# Side-chain replacements in a minibinder for Pcatena_08320

The target is the UPF0102 protein Pcatena_08320 from Parolsenella.

Target sequence: MEALDYRHKPVCELTPHEVGRLGEDIAASFLEMRGYEILDRNWRSSQGEADIVCRDGAEHVLVEVKSRALPPDYELAVYPEVAVDAEKLARYANMRLAYQARFEVPPSVRLDVIAVTLEEREERKAHVHYLRGISLQEVC

Starting binder sequence: PPRFDDDYLHFEINLDREPPDAATIILPDGRIIPDVDLDEAFRIIARLKAAGILNIELRAYKRPR

Modelled complex:
């Protein structure tokens, strides 16, 4: 598969998998534009997954990316629903610990969520909503 | 329990132009800070957020040559 094939397709022609891949690429670019360093993609553990792992100064960040594409002739909402409830937050705490366990000297770890909405009314556009996690919240 | 400190930022990117190096900032009251360098745009947004201004829209683009 060519790494950039999906990046030039009309939004209405993207498969759900391609929407996800493009959304992750856009999220990674956004994080780099914001000054973060990308460390890894598609990180997995028994406690969960992170689409992007990056570094914000000394802090490591596990990022979940949620992506969707809107039809060109329909305007329900520009922004995807970003739902983070208490159960999700508890899973994030476990993911943070699982990530830290892979280090001899564990870094400080934050969990962020990025929602990407793709649309093409006149030009192909992405709308990025960034929810920056609280680095101080943990069980211990 | 952990909570997100909502750095609620609407960031708009034109996918047919890449990579962006500039942005226009749209404030919630409709005022516009036009055509600033992208790194400066993020610094401005951080200052606005520290002042309690949320729901800021950032439209990123590549400046023409």
């Amino acid at each position: 598969m060519e790494a950039l094939d999906y990046r030039h397709k009309p939004v209405c022609e993207l498969t759900p998998h391609e929407v996800g891949r493009l959304g992750e690429d856009i999220a990674a670019s956004f994080l780099e534009m914001r000054g973060y360093e990308i460390l890894d993609r598609n990180w997995r553990s028994s406690q969960g997954e992170a689409d992007i792992v990056c570094r914000d100064g000394a802090e490591h960040v596990l990022v979940e990316v949620k992506s969707r594409a809107l039809p060109p002739d329909y305007e329900l909402a520009v922004y995807p629903e970003v739902a983070v409830d208490a159960e999700k937050l508890a899973r994030y705490a476990n993911m943070r610990l699982a990530y830290q366990a892979r280090f001899e000297v564990p870094p400080s770890v934050r969990l962020d969520v990025i929602a990407v909405t793709l649309e093409e009314r006149e030009e192909r556009k992405a709308h990025v909503h960034y929810l920056r996690g609280i680095s101080l919240q943990e069980v211990c | 329990p952990p909570r997100f400190d909502d750095d609620y930022l609407h960031f708009e990117i034109n996918l047919d132009r890449e990579p962006p190096d500039a942005a226009t900032i749209i404030l919630p009251d409709g005022r516009i800070i036009p055509d600033v360098d992208l790194d400066e745009a993020f610094r401005i947004i951080a200052r606005l957020k520290a002042a309690g201004i949320l729901n800021i829209e950032l439209r990123a683009y590549k400046r023409p040559r």

Every structure here is a computer model, and every effect on binding is predicted from those models rather than measured.

1. Would F42Q be a step backward? In the starting binder, our first template for replacements, helix residue F42 rests against the target's M33 and R34. Yes, predicted binding worsens. The model cannot place this variant reliably, so its contacts are unknown, but a polar amide is probably a poor substitute for a ring lying on methionine and the hydrocarbon stem of arginine.

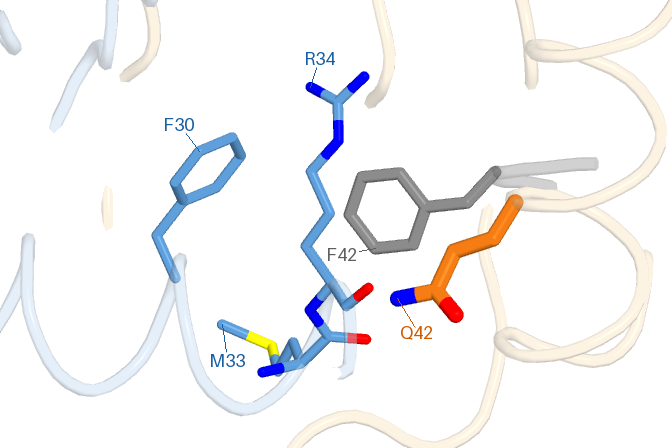
F42Q on the template's pose near target F30, M33 and R34, with the old side chain gray, the new one orange and target residues blue. The close-ups each come from a single predicted structure, whose polar contacts are dashed; the text follows the consensus of the predictions, so the two can differ.

2. Does D7N weaken or strengthen the binder's grip? Binder loop residue D7 forms a salt bridge with target R34. Neither: the computed grip is essentially unchanged, and the template stays. The neutral asparagine gives up the bridge and only grazes target Y130 and R132, which suggests that this charge pair contributes little.

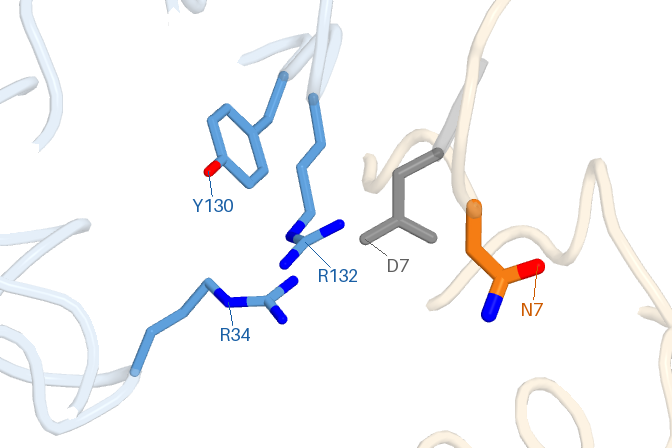
D7N with target R34, Y130 and R132.

3. True or false: F42I, which replaces the ring lying on target M33 and R34, would outperform the template? False, it is predicted to underperform. No dependable pose emerges. Since isoleucine is also hydrophobic, the position seems to need more than greasiness, perhaps the reach or flat face of phenylalanine.

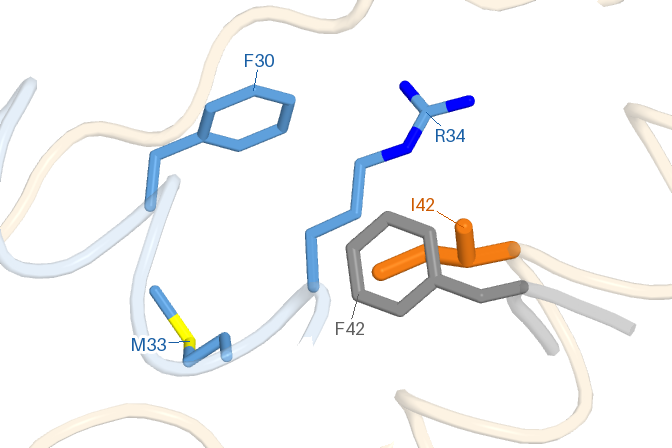
F42I on the template's pose, beside target F30, M33 and R34.

4. What would you predict for target engagement with F42V, which puts valine at that same contact with target M33 and R34? Probably weaker engagement. The binder's placement is again uncertain. Valine is shorter than isoleucine and, like it, branches close to the backbone, a shape that may neither cover the patch nor suit the binder's helix.

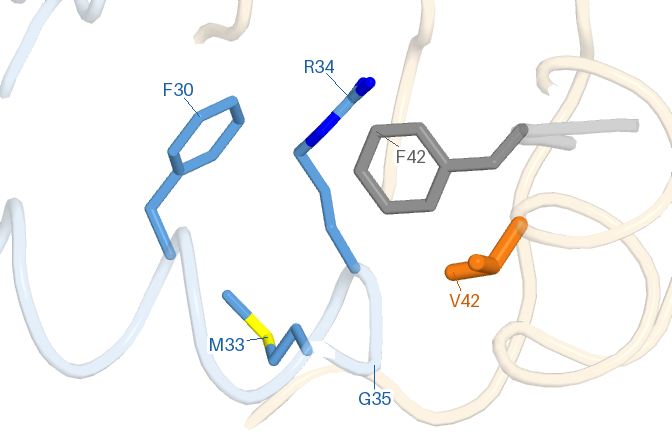
F42V with target F30, M33, R34 and G35.

5. What consequence does F4M+P20W have for binding? Both are binder loop positions: F4 nestles among target V84, Y92, D112, V113, R132 and G133, while P20 touches target M33. None is predicted, so neither replacement is kept. M4 finds no lasting partner, and W20 still meets target M33. The F4 contacts may matter less than they appear to, or the replacements may offset each other.

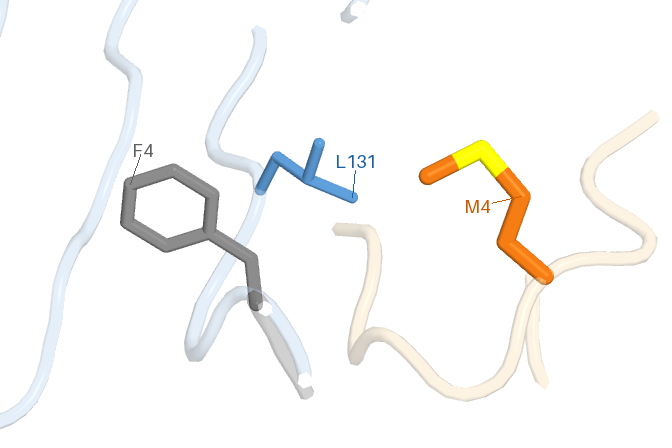
F4M near target L131, with the old binder laid onto the new pose.

6. Would L38Y set the binder back? L38 lies in the binder's helix and leans on target M33. Yes, modelled binding gets worse. There is no trustworthy pose to inspect, but tyrosine's bulk and polar hydroxyl may fit badly where leucine meets the methionine.

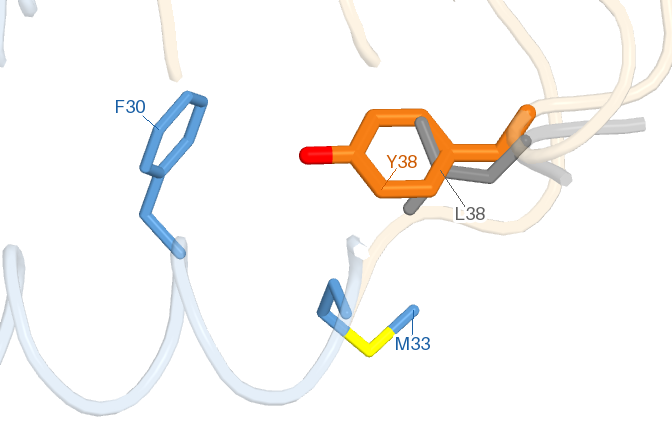
L38Y with target F30 and M33.

7. Does P1S loosen or tighten the hold on the target? The binder's first residue has no stable contact with it. Neither: the predicted hold is about the same, and proline stays. Serine is just as unattached, which probably explains the tie, although binder D16 loses its hydrogen bond to the backbone of target R124.

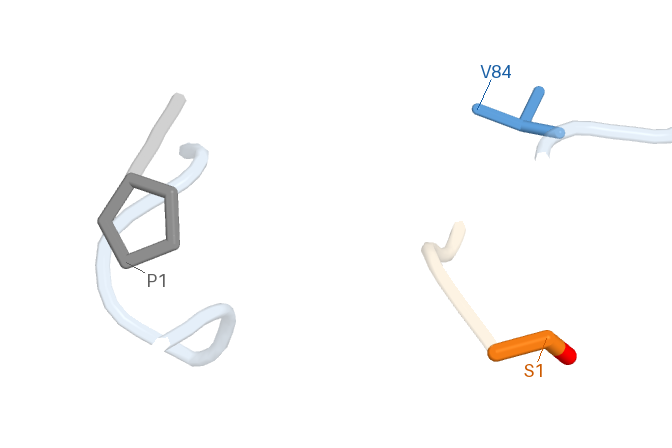
P1S near target V84, with the old binder laid onto the new pose.

8. True or false: P20L, at the loop proline touching target M33, would beat the template? False, it is expected to bind less well, and its pose is unresolved. Losing proline's rigidity might unsettle the loop, but tryptophan is tolerated here alongside F4M in design 5, so the cause remains unclear.

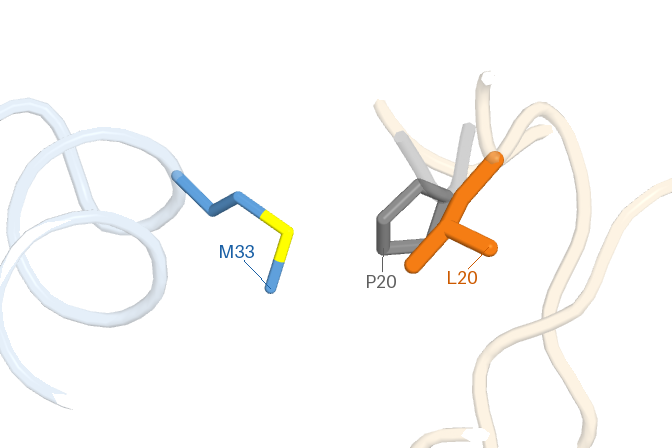
P20L with target M33.

9. How would you expect D6R+D7P to affect engagement? Binder D6 has no steady partner, and D7 pairs with target R34. Engagement is predicted to be far stronger, and this design becomes the template. The binder shifts, with R6 lying against target I134 and hydrogen bonding to its backbone, while P7 brushes target Y130 and L131. Binder F4 trades target V84, V113 and G133 for H129, and binder D5 gains a hydrogen bond to the target's V84 backbone. A stiffer, less acidic loop may seat better, though neither replacement can be credited alone.

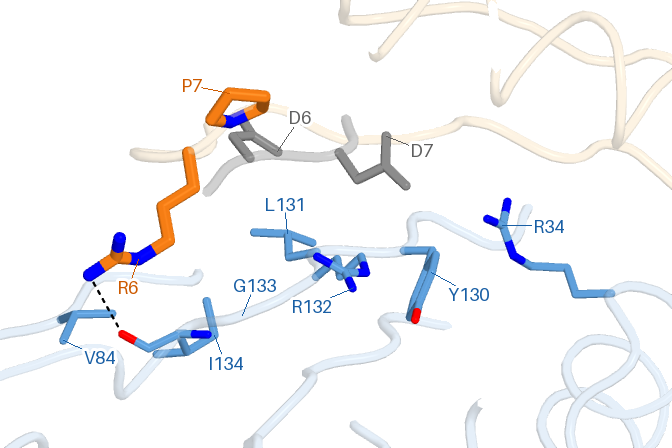
D6R+D7P with target R34, V84 and Y130 through I134.

10. What does I45V do to binding? I45 sits in the binder's helix without a persistent target contact. Computed binding becomes stronger, and V45 joins the template. Valine has no such contact either, so the interface contacts do not explain the gain.

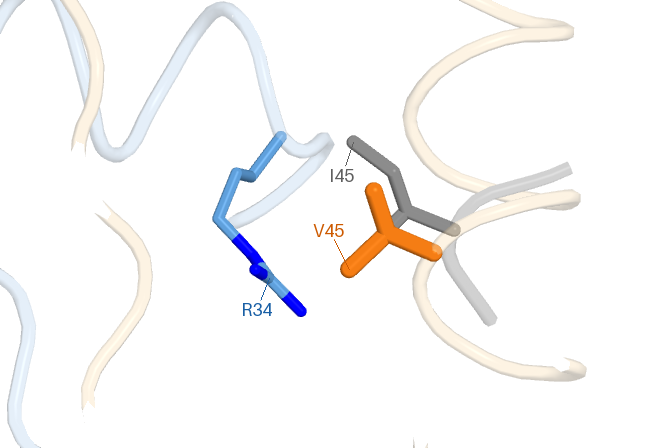
I45V with target R34.

11. Would D16R be a step backward? Binder loop residue D16 makes a salt bridge with target R124 and a hydrogen bond to its backbone, despite lying near the target's acidic E120 and E123. Yes, predicted binding worsens sharply. R16 gains a salt bridge to E120, but loses both bonds to R124 and brings a positive charge beside it. Complementing R124 appears to matter more than complementing E120.

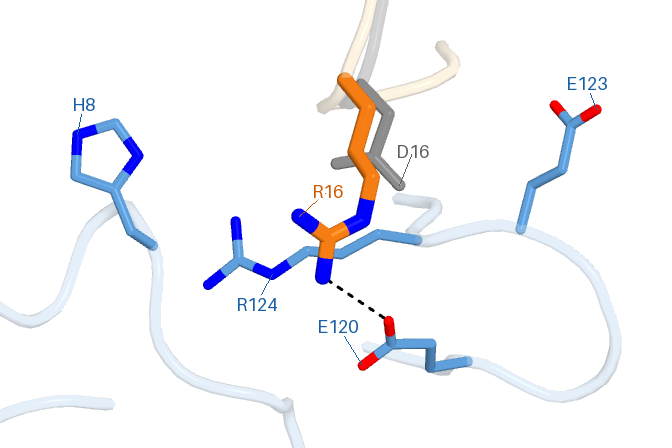
D16R with target H8, E120, E123 and R124.

12. Does Y8I weaken or strengthen the grip? Y8, on the binder's first strand, lies against target H129 and L131. It weakens the modelled grip greatly. The pose shifts, and I8 makes a backbone hydrogen bond with target Y130 but loses the ring's packing. The broad aromatic side chain probably covers this part of the target strand in a way isoleucine cannot.

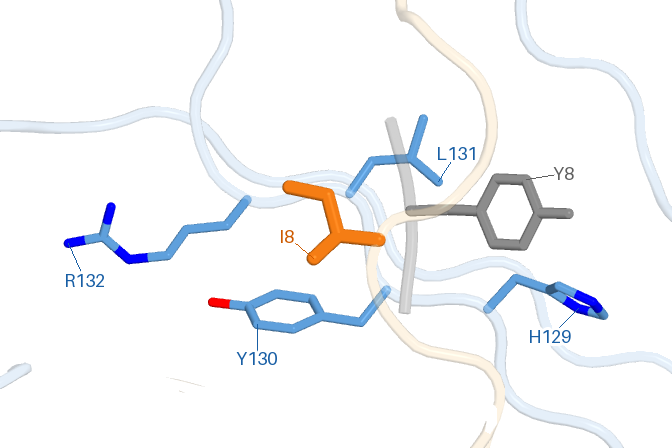
Y8I with target H129, Y130, L131 and R132.

13. True or false: R6D+L9F would outperform the template? Binder R6 now touches target I134 and forms a salt bridge with E138, while strand residue L9 meets target F30 and bonds backbone to backbone with Y130. False, it is predicted to fall far short. In a shifted pose, D6 pairs with target R132 instead, and F9 keeps the backbone bond but leaves target F30 for R34 and Y130. Either the reversed charge or the larger ring could be responsible.

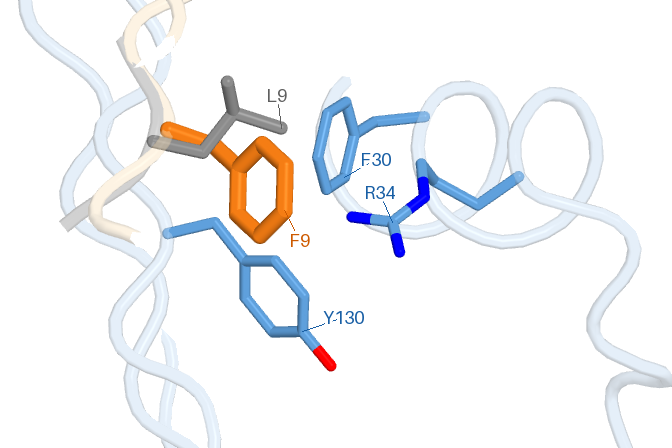
L9F with target F30, R34 and Y130.

14. What is your prediction for F4V+E12D? Binder F4 sits among target Y79, V82, H129 and L131, and strand residue E12 touches target H127 and forms a salt bridge with K125. Engagement is expected to be much weaker. V4 reaches only target E81 and V82, while D12 hydrogen bonds to H127 but loses the bridge. Both side chains get shorter, so lost reach is a plausible cause at either site.

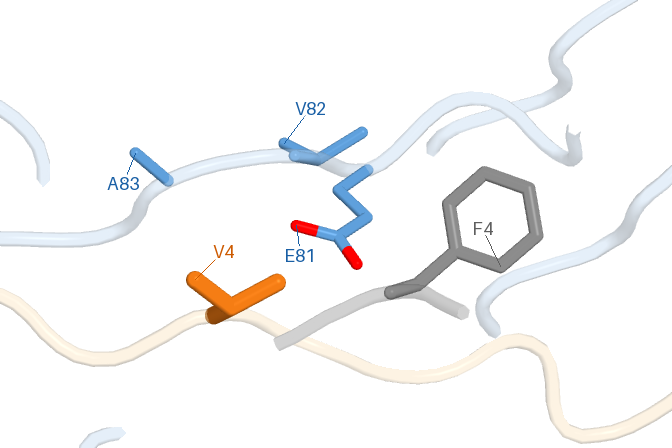
F4V near target E81, V82 and A83, with the old binder laid onto the new pose.

15. What consequence does N14D have? N14, at the end of the binder's first strand, hydrogen bonds to target E123. Predicted binding becomes weaker. D14 still touches E123, but the hydrogen bond is gone. With side-chain size nearly constant, the likely cause is swapping a hydrogen bond donor for a negative charge next to a glutamate.

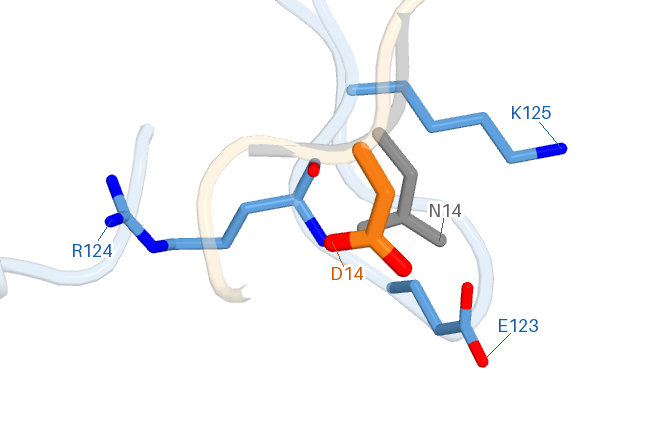
N14D with target E123, R124 and K125.

16. Would R6G+P7D set the binder back? Binder R6 engages target I134 and E138, and P7 skims target Y130 and L131. Yes, computed binding is far worse. The binder moves, leaving G6 without a regular partner, while D7 makes a backbone hydrogen bond with target R132. Adding glycine and removing proline may make the loop too flexible, though this cannot be separated from losing arginine's contacts.

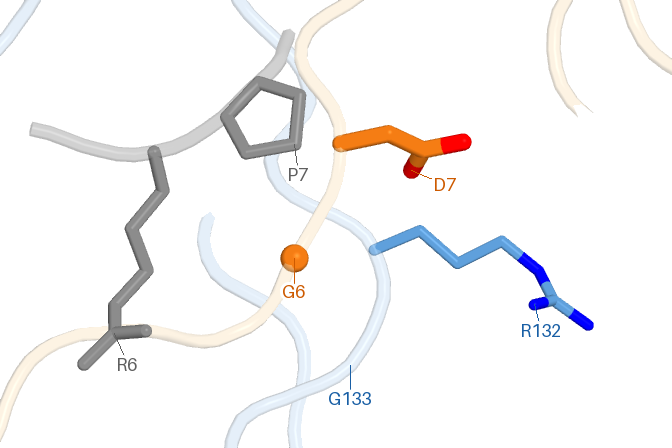
R6G+P7D near target R132 and G133, with the old binder laid onto the new pose.

17. Does K49W loosen or tighten the grip? K49, in the binder's helix, holds its positive charge near target R132. It tightens the predicted grip, and W49 enters the template. The tryptophan settles against target R34, Y130 and R132. It probably helps both by removing charge repulsion and by offering a wide ring, a good partner for arginine and tyrosine. Binder R6 also gains a hydrogen bond to the backbone of target R132.

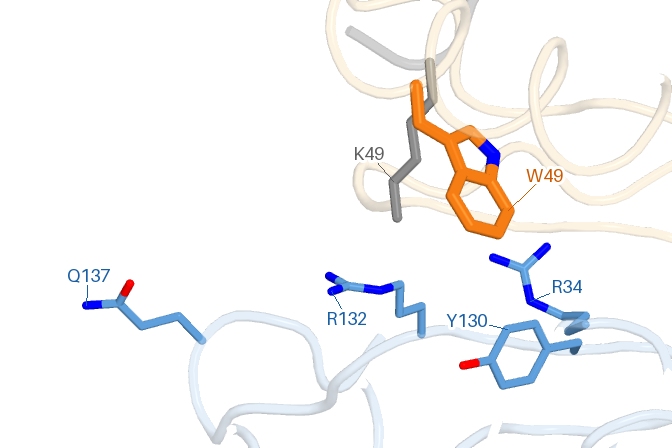
K49W with target R34, Y130, R132 and Q137.

18. True or false: P1M+R17S would beat the template? Binder P1 now rests on target Y79, and loop residue R17 forms a salt bridge with target E123. False, the two are predicted to tie, so the template stands. M1 only grazes Y79 and S17 has no consistent contact, suggesting that neither original interaction is essential.

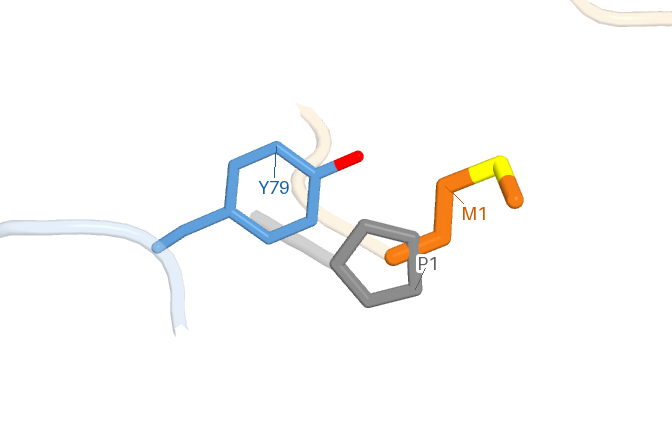
P1M with target Y79.

19. What would you predict for R6Q? Binder R6 lies along target L131, G133, I134 and E138, hydrogen bonds to the backbones of R132 and G133, and forms a salt bridge with E138. Probably no change in engagement, and arginine stays. Q6 loses the bridge but keeps the L131 contact and the hydrogen bonds. In this template, a long side chain that donates hydrogen bonds seems to matter more than positive charge.

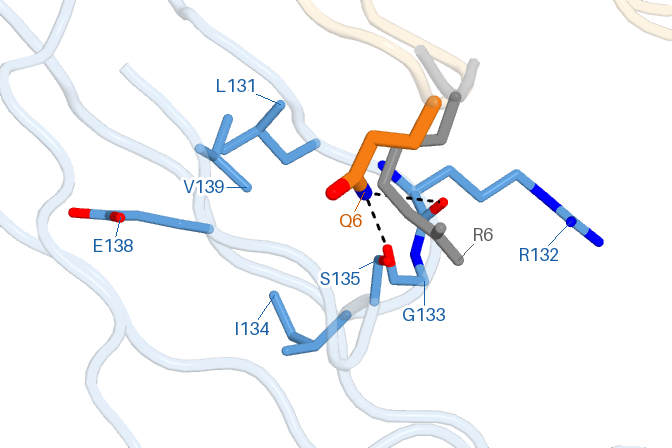
R6Q with target L131, R132, G133, I134 and E138.

The best binder overall is design 17, which carries D6R+D7P+I45V+K49W. It is predicted to bind far better than the start, and its interface is modelled with confidence.

Final binder sequence: PPRFDRPYLHFEINLDREPPDAATIILPDGRIIPDVDLDEAFRIVARLWAAGILNIELRAYKRPR

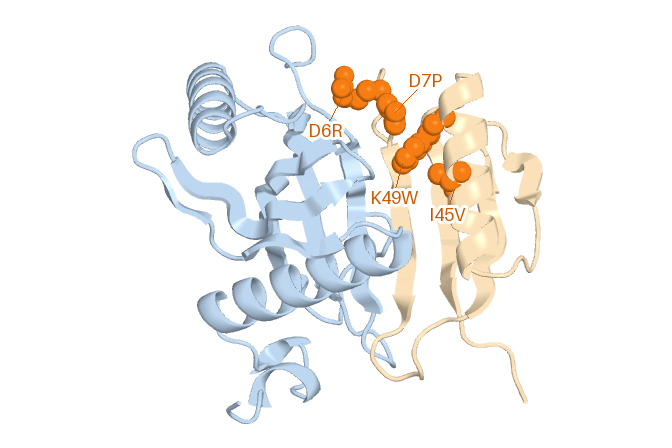
The final complex, with the target pale blue, the binder pale orange and the side chains of D6R, D7P, I45V and K49W as orange spheres.

So what does this target want? The predictions favor a binder strand that pairs with the target's backbone at A126, V128 and Y130, here through binder I13, F11 and L9. Along this stretch, they favor an aromatic residue at binder position 8 against target H129, a neutral hydrogen bond donor at 14 facing target E123, and an acid at 16 beside target R124.

The target's helical patch at F30, M33 and R34 is covered by binder L9, F11, P20 and F42. Phenylalanine is predicted to beat every alternative tried at 42, and tryptophan at 49 extends the packing to target Y130 and R132. Valine is favored over isoleucine at 45 for no visible reason. In the binder's opening loop, the models prefer arginine or glutamine at 6, reaching the target backbone, together with proline at 7.

The predictions argue against smaller or polar replacements for binder F42, isoleucine at 8, an acid at 14, arginine at 16, leucine at 20 and tyrosine at 38. They also strongly disfavor R6D+L9F, F4V+E12D and R6G+P7D, although each of those is judged only as a pair.